# Designing an antibody against a y4mF family transcriptional regulator

The target, a y4mF family transcriptional regulator from Eubacteriales: MLASVKNDKVKIGDNLRIVREEKSLTQEKLAEKMDVDRQTVYRMEKGNYSMETFLVATLVLKVNLQDLLPKRYVHIEAEKSESQVDNICNEIRQMPEQDQAFVVGAMQNAKEYLEFTKKQKH

The starting antibody Fv: VH: QVQLVQSGGEVKKPGASVKVSCKASGYTFTDHQISWVRQAPGQGLEWMGWINPEDGSTNYEQKFQGRVTMTTDTSTGTAYMELRSLTSDDTAVYYCARKLSLKGLRGRRIEGDVWGQGTTVTVSS VL: DIQLTQSPDSLAVSLGERATINCKSSQSLLYESIGISMLAWYQQKPGQPPKLLIYWASNRASGVPDRFSGSGSGTDFTLTISSLQAEDVAVYYCQQNYGLGLTFGGGTKVDIK

The predicted pose of the binder on its target:
Amino acid sequence: MLASVKNDKVKIGDNLRIVREEKSLTQEKLAEKMDVDRQTVYRMEKGNYSMETFLVATLVLKVNLQDLLPKRYVHIEAEKSESQVDNICNEIRQMPEQDQAFVVGAMQNAKEYLEFTKKQKH
Amino acid sequence: QVQLVQSGGEVKKPGASVKVSCKASGYTFTDHQISWVRQAPGQGLEWMGWINPEDGSTNYEQKFQGRVTMTTDTSTGTAYMELRSLTSDDTAVYYCARKLSLKGLRGRRIEGDVWGQGTTVTVSS
Amino acid sequence: DIQLTQSPDSLAVSLGERATINCKSSQSLLYESIGISMLAWYQQKPGQPPKLLIYWASNRASGVPDRFSGSGSGTDFTLTISSLQAEDVAVYYCQQNYGLGLTFGGGTKVDIK
Repeated sequence: MLASVKNDKVKIGDNLRIVREEKSLTQEKLAEKMDVDRQTVYRMEKGNYSMETFLVATLVLKVNLQDLLPKRYVHIEAEKSESQVDNICNEIRQMPEQDQAFVVGAMQNAKEYLEFTKKQKH
Repeated sequence: QVQLVQSGGEVKKPGASVKVSCKASGYTFTDHQISWVRQAPGQGLEWMGWINPEDGSTNYEQKFQGRVTMTTDTSTGTAYMELRSLTSDDTAVYYCARKLSLKGLRGRRIEGDVWGQGTTVTVSS
Repeated sequence: DIQLTQSPDSLAVSLGERATINCKSSQSLLYESIGISMLAWYQQKPGQPPKLLIYWASNRASGVPDRFSGSGSGTDFTLTISSLQAEDVAVYYCQQNYGLGLTFGGGTKVDIK
């Protein structure tokens, strides 16, 4: 329904504001990077933007489109089938490099063991 | 292990400048921002500004705008804070702290998960 | 600018008793689209840098004992120490990082009665 999509645009605009603020950018600085005036950024963050303005913002902010969209626009089956693995991978990426190496090593050992046990059954 | 190691204490005369360093280790320096916070003797914490090492962008607290310059050297993983036109009111311990940016959905962030040990700056006439 | 008002300024609590510290923000710290309030609590002991206790109003930082808990959303926040220990004698600060700015509360000194 068109009315619910307009509400989604408002949510997407607010998510763009959150990303801009996470990157410590003022509306004026983001507007400079986008080659638009500050009012365009202000209106965008309130849900009033063209597709072109939206796409330019995502490129400048280097943010994935999936991170801006409400969940109903993301493929549920792909997201659900991978969500647990994706969560673990994201947790590993947040770790210091030495901890990452430890966890990855443990995962490799477990994988080798599982492959060994499958080979034994044949 | 993530660490922020700051330069040693300094004694300055009024009107001088001070430049404090903060060397980061144990993480990818350009992934996270550095905040500078000071604390005068017997006083609370006062935020001075942020720097984003990815592109050198800064955001200074209004009180310090025009007197502070924050920079980074990405080749050494070091952040710098320079405060000019010092007065006795600038006598404080100066801290650097990491602003952790979690990657993933919705730009979550955690301020001050790691702090430097502090740098004492004394301004005396 | 967002101002944070801590209360009380100082607090004396008997060992093993509950300590409660309040922080009030002049405006909402809630990012509504993601449901996160951008408030943190720090502990600082003399001669040491601050230590992060709580982030996003209620999430305990790694290595922080279970007796520390945070609550609240929007403008009114509380740090609770359920059973005060001797090592908890410190100054406690709330801190906001909503938007582009960052401010600290004035601090609350916690002592043993």

The site centres on a helical stretch of the target, where I18 lies among the charged D14, R17, E21 and E22, and on the adjoining loop, S24 to T26. Antibody residues are always marked heavy or light, and all others belong to the target. Numbering is sequential along each chain. Every structure and outcome here is computed, with no measured affinity behind it.

## Round 1

Heavy D55 in CDR-H2 forms a salt bridge with target K33, and heavy G107 in CDR-H3 grazes E22. What does heavy D55F/G107T do?

Prediction: The pair is predicted to stabilize the complex greatly and becomes the running best. The pose shifts, heavy F55 lies against L25, K33 and V60, and heavy T107 has no lasting contact. Covering that largely nonpolar patch plausibly outweighs the lost salt bridge, though neither mutation is tested alone.

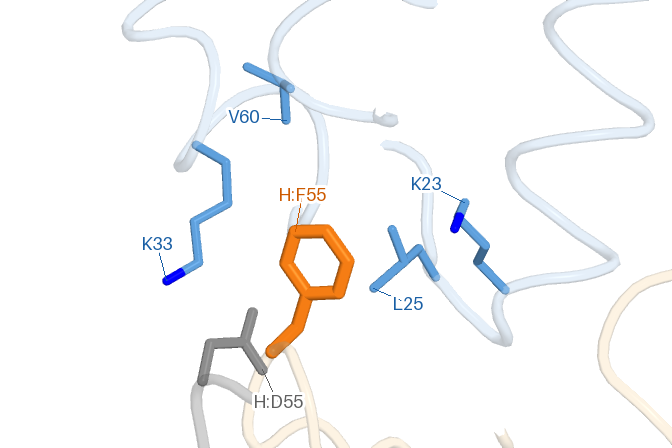
Heavy D55F beside target K23, L25, K33 and V60, with the old side chain gray, the new one orange and target residues blue. Throughout, dashed lines are the polar contacts of just the one model drawn; the discussion ignores those that don't recur across predictions.

## Round 2

In CDR-H3, heavy S101 brushes target E22 and heavy L105 rests on N15, V19 and D67, while light Y98 hydrogen-bonds to R17. How does heavy S101G/L105P with light Y98L fare?

Prediction: It is a far poorer predicted binder, with no reliable pose. Proline may distort the loop, and leucine lacks tyrosine's hydroxyl.

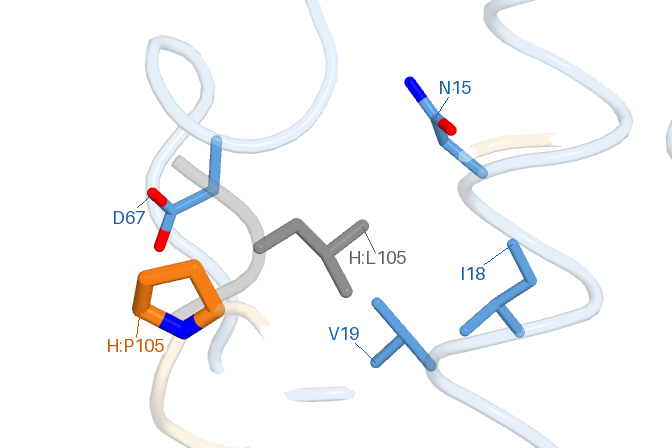
Heavy L105P, overlaid on the earlier pose, with target N15, I18, V19 and D67.

## Round 3

Heavy R106 hydrogen-bonds to the backbone of target Q66 and L69. Light Y31 in CDR-L1 covers R17 and I18 and hydrogen-bonds to E21. What follows from heavy R106A with light Y31T?

Prediction: Binding is predicted to weaken sharply, and the antibody cannot be placed with confidence. The shorter side chains probably fail to reach the old partners.

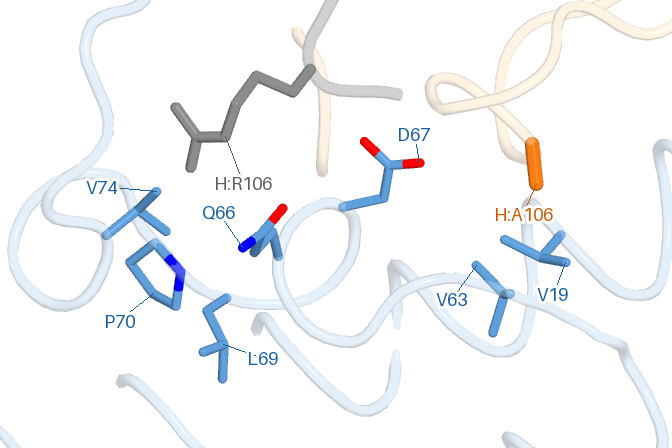
Heavy R106A, overlaid on the earlier pose, near target Q66, D67 and L69.

## Round 4

Heavy E54 forms a salt bridge with target K62, heavy E111 has no regular partner, and light L100 in CDR-L3 nestles against E21, S24, L25 and T26. What about heavy E54S/E111Q with light L100Y?

Prediction: The combination is predicted to be very damaging and leaves the pose uncertain. Losing the salt bridge or crowding the target loop with tyrosine could each be responsible.

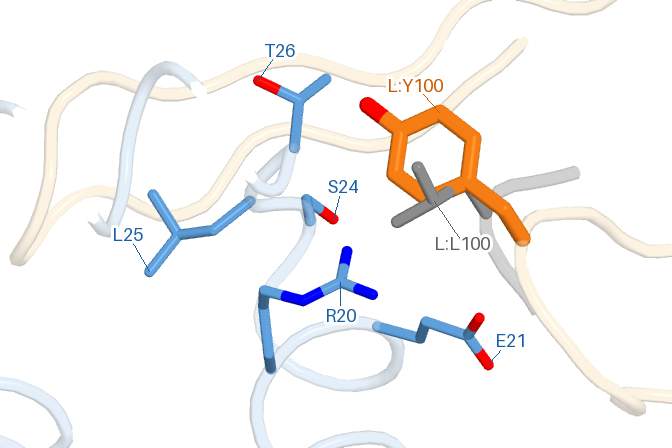
Light L100Y with target R20, E21, S24, L25 and T26.

## Round 5

Heavy F55 covers target L25, K33 and V60, and light G99 just reaches E21. Where does heavy F55V with light G99K lead?

Prediction: The complex is predicted to be strongly destabilized, and no dependable pose emerges. Valine may be too small for the patch, or lysine too large for the glycine's place.

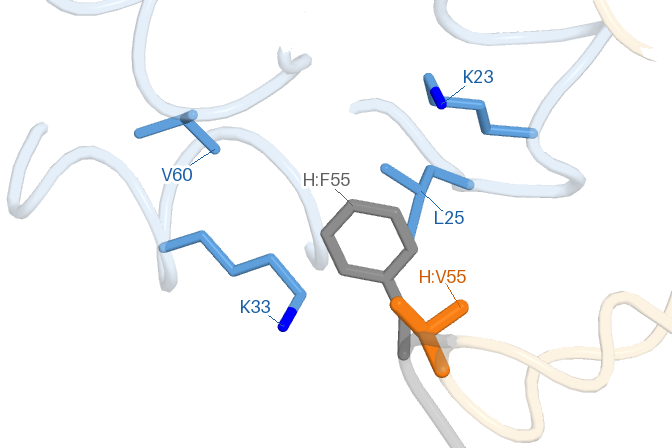
Heavy F55V with target K23, L25, K33 and V60.

## Round 6

Heavy S101 skims target E22, while light L100 sits against E21 and the S24 to T26 loop. What happens with heavy S101R and light L100Y?

Prediction: This is a much poorer predicted binder, with unresolved placement. Both variants carrying light Y100 fare badly, which suggests the ring fits poorly, although neither isolates it.

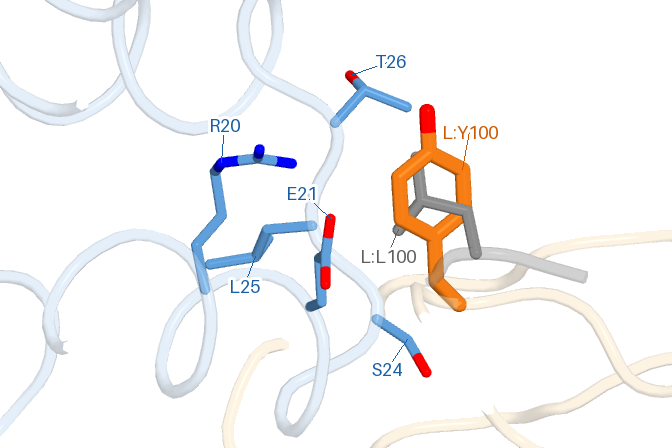
Light L100Y beside target R20, E21 and S24 to T26.

## Round 7

Heavy Q33 in CDR-H1 leans on target K23, and heavy F55 on L25, K33 and V60. How does heavy Q33S/F55D compare?

Prediction: It is predicted to weaken binding severely, with no trustworthy pose. Aspartate presumably gives up the nonpolar packing, but the starting design docks with it, so the serine may contribute too.

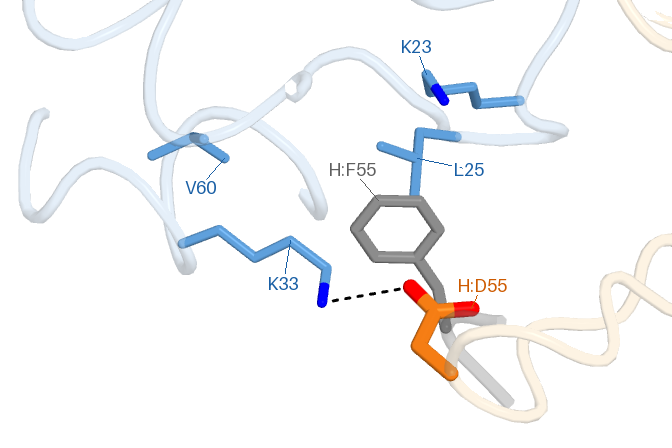
Heavy F55D with target K23, L25, K33 and V60.

## Round 8

Heavy L100 makes only glancing contact with target E22, as light G99 does with E21. What comes of heavy L100F with light G99N?

Prediction: The pair is predicted to be tolerated, with about the same binding, and the running best stays. Both positions remain peripheral, which may explain their tolerance. Hydrogen bonds lost elsewhere, to S24 and Q66, carry no evident net cost.

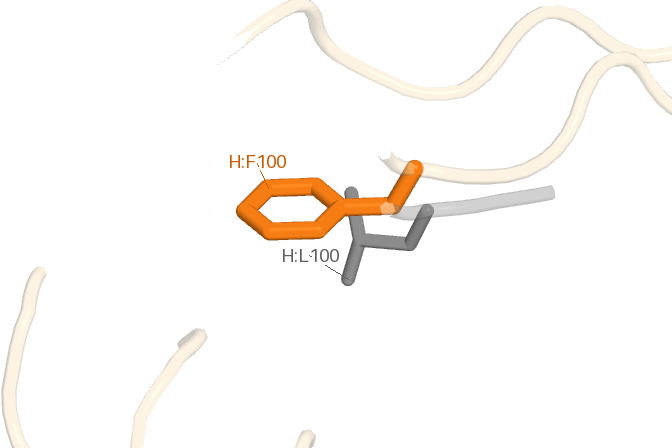
Heavy L100F, with the old binder overlaid on the new pose and no target residue close enough to draw.

## Round 9

Heavy Q33 rests on target K23, light S33 hydrogen-bonds to D14 and N15, and light L102 has no persistent contact. What do heavy Q33T and light S33N/L102Y bring?

Prediction: The set is predicted to strengthen binding and becomes the running best. Heavy T33 touches and hydrogen-bonds to S24. Light N33 keeps the serine's partners and adds the backbone of K11, while light Y102 stays unengaged. Other hydrogen bonds around E22 and S24 rearrange. Better-matched polar side chains are a likely reason, but the credit cannot be divided.

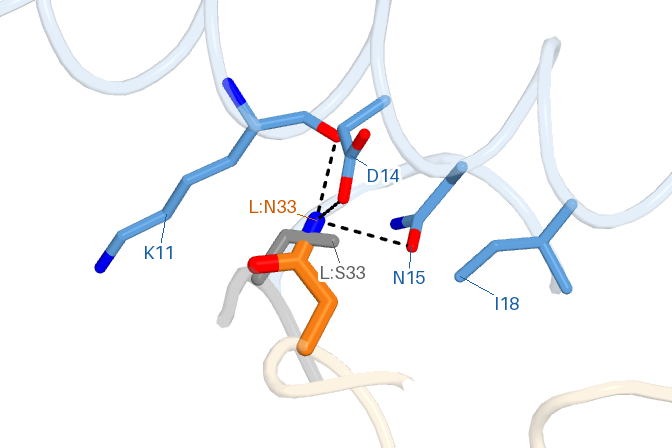
Light S33N with target K11, D14, N15 and I18.

## Round 10

Heavy R109 now grazes target R93, light Y98 hydrogen-bonds to R17, and light G99 brushes E21. How does heavy R109I with light Y98V/G99A perform?

Prediction: It is a poorer predicted binder. Heavy I109 scarcely reaches Q94, and neither light position holds a contact. Losing the bond to R17 is the most apparent explanation.

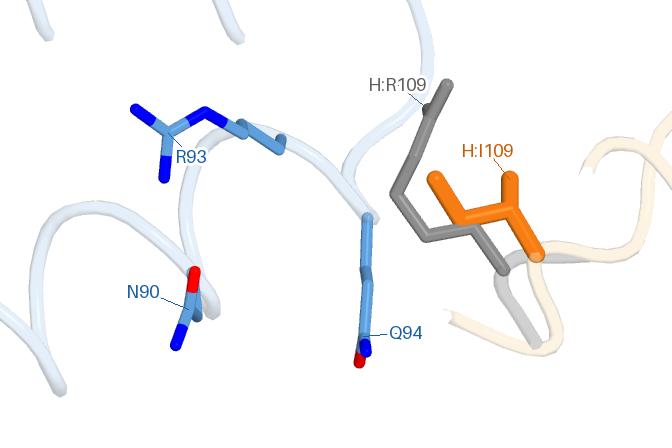
Heavy R109I with target N90, R93 and Q94.

## Round 11

Heavy S101 and light M38 both lie at the fringe of target E22. What is the effect of heavy S101R with light M38K?

Prediction: The pair is predicted to be advantageous and is carried forward as the running best. Light K38 forms a salt bridge with E22, the likeliest source of the gain. Heavy R101 sits near the like-charged K23, so its contacts explain no benefit. Its acceptance here casts further suspicion on light L100Y in round 6.

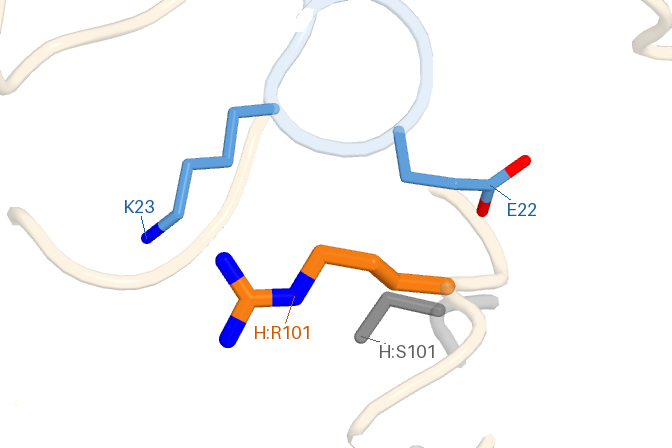
Heavy S101R with target E22 and K23.

## Round 12

Heavy F55 now lies on target L25, K29 and K33, while light Y31 touches I18 and hydrogen-bonds to E21. What does heavy F55L with light Y31V change?

Prediction: The mutations are predicted to destabilize the complex greatly. Heavy L55 keeps L25 and K33 but misses K29, and light V31 keeps only I18. Light Y98 also loses its bond to R17. The smaller aliphatic residues seem unable to replace the rings' reach and the tyrosine's hydroxyl.

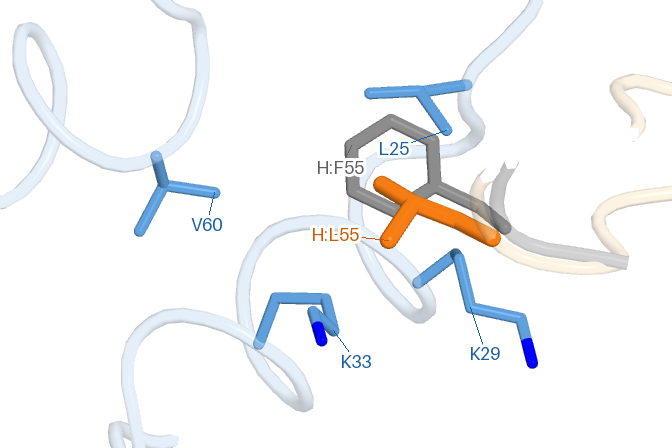
Heavy F55L with target L25, K29, K33 and V60.

## Round 13

Heavy T33 hydrogen-bonds to target S24, and light Y31 engages I18 and E21. What should we expect of heavy T33F with light Y31L?

Prediction: A far poorer predicted binder results. Heavy F33 lies against E22 and K23, and light L31 retains I18, but both hydrogen bonds vanish, as do CDR-H3 bonds to S24 and D67. Nonpolar contact apparently cannot compensate for these polar links.

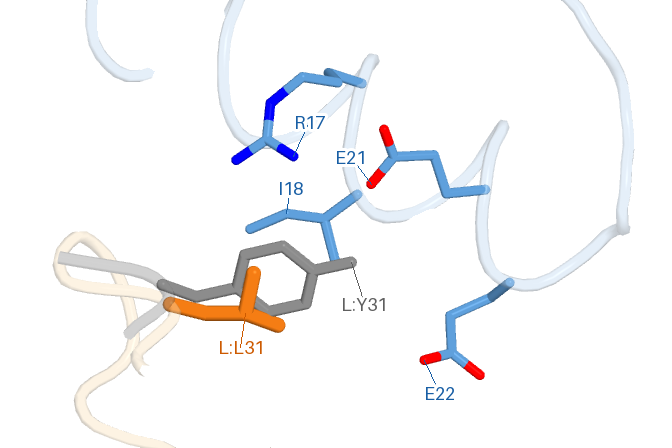
Light Y31L with target R17, I18, E21 and E22.

## Round 14

Heavy L102 holds target E22 through packing and a backbone hydrogen bond, while heavy G104 skims D67. How does heavy L102Q/G104I turn out?

Prediction: It is predicted to weaken binding. Heavy I104 gains contact with I18, but heavy Q102 nearly lets go of E22, and the backbones of heavy L105 and heavy R106 lose their bonds to D67. The loop probably settles into a less suitable shape.

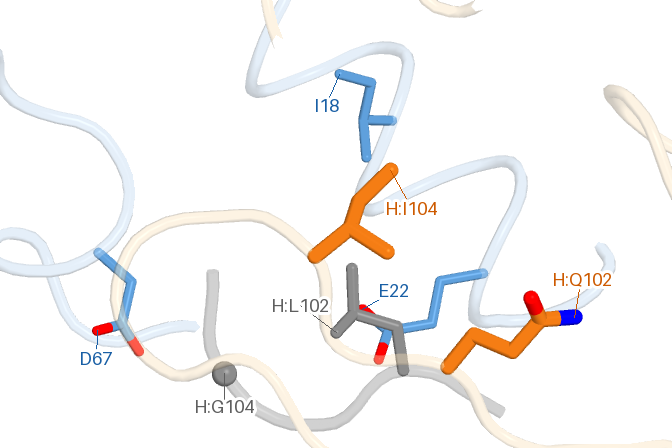
Heavy L102Q/G104I with target I18, E22 and D67.

## Round 15

Heavy R98 has no stable target contact, and light K38 pairs with target E22. What does heavy R98Y with light K38R do?

Prediction: Predicted binding is essentially unchanged, so the running best stays. Light R38 preserves the salt bridge, suggesting that either positive side chain serves. The CDR-H3 backbone bonds to D67 disappear here too, so their loss alone is unlikely to explain round 14.

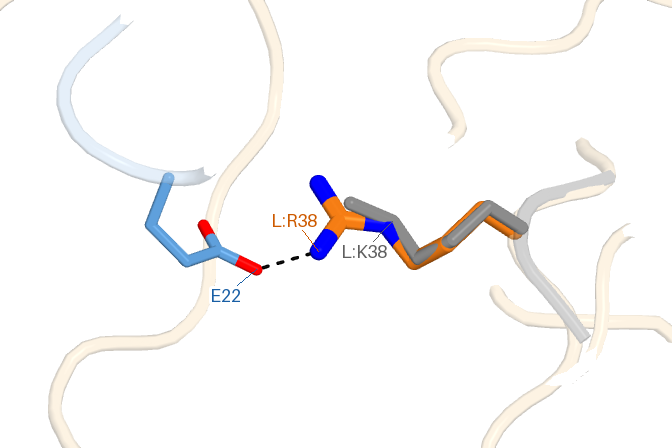
Light K38R with target E22, the old binder overlaid on the new pose.

## Round 16

Heavy R101 sits near target K23, light N33 hydrogen-bonds to K11, D14 and N15, and light K38 pairs with E22. What results from heavy R101A with light N33H/K38R?

Prediction: The set is predicted to be damaging. Heavy A101 grazes E22 and light R38 keeps the salt bridge, but light H33 merely rests on D14. Its missing hydrogen bonds are the likeliest cause, though removing heavy R101 may also matter.

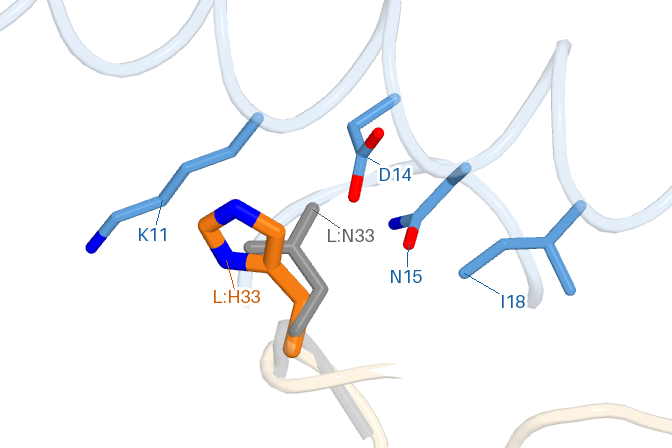
Light N33H with target K11, D14, N15 and I18.

## The overall best

The best design comes from round 11 and carries heavy Q33T/D55F/S101R/G107T with light S33N/M38K/L102Y. It is a far better predicted binder than the start, with a confidently modelled interface.

Its sequence: VH: QVQLVQSGGEVKKPGASVKVSCKASGYTFTDHTISWVRQAPGQGLEWMGWINPEFGSTNYEQKFQGRVTMTTDTSTGTAYMELRSLTSDDTAVYYCARKLRLKGLRTRRIEGDVWGQGTTVTVSS VL: DIQLTQSPDSLAVSLGERATINCKSSQSLLYENIGISKLAWYQQKPGQPPKLLIYWASNRASGVPDRFSGSGSGTDFTLTISSLQAEDVAVYYCQQNYGLGYTFGGGTKVDIK

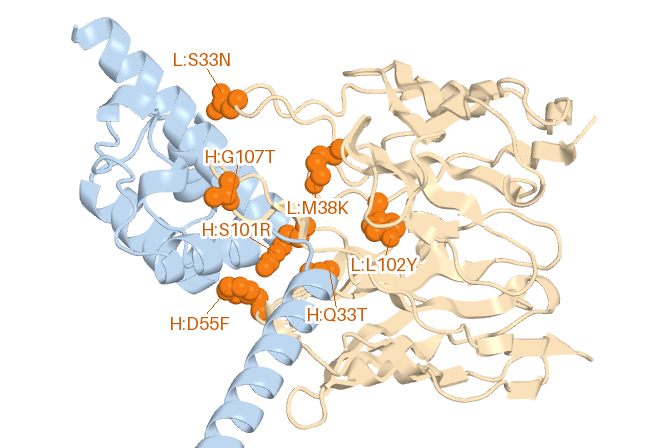
The whole final complex, with the target pale blue, the binder pale orange and side chains that differ from the start as orange spheres.

## What this target wants

Along the target helix, the predictions favor packing combined with polar partners. Light Y31 covers I18 and bonds to E21, light Y98 bonds to R17, and light N33 reaches K11, D14 and N15. Target E22 appears best served by lysine or arginine at light 38, together with heavy L102.

Around the target loop, they favor a small hydrogen-bonding residue, heavy T33, at S24, and light L100 against S24 to T26. An aromatic ring, heavy F55, spans L25, K29 and K33. Farther out, heavy E54 pairs with K62, while heavy L105 and heavy R106 lie against D67.

The predictions argue against tyrosine at light 100, smaller residues at heavy 55, replacing light Y31 or light Y98, bulky rings at heavy 33 or light 33, and remodelling CDR-H3 from heavy 102 to heavy 106. Because every round changes several residues, each of these preferences remains an inference.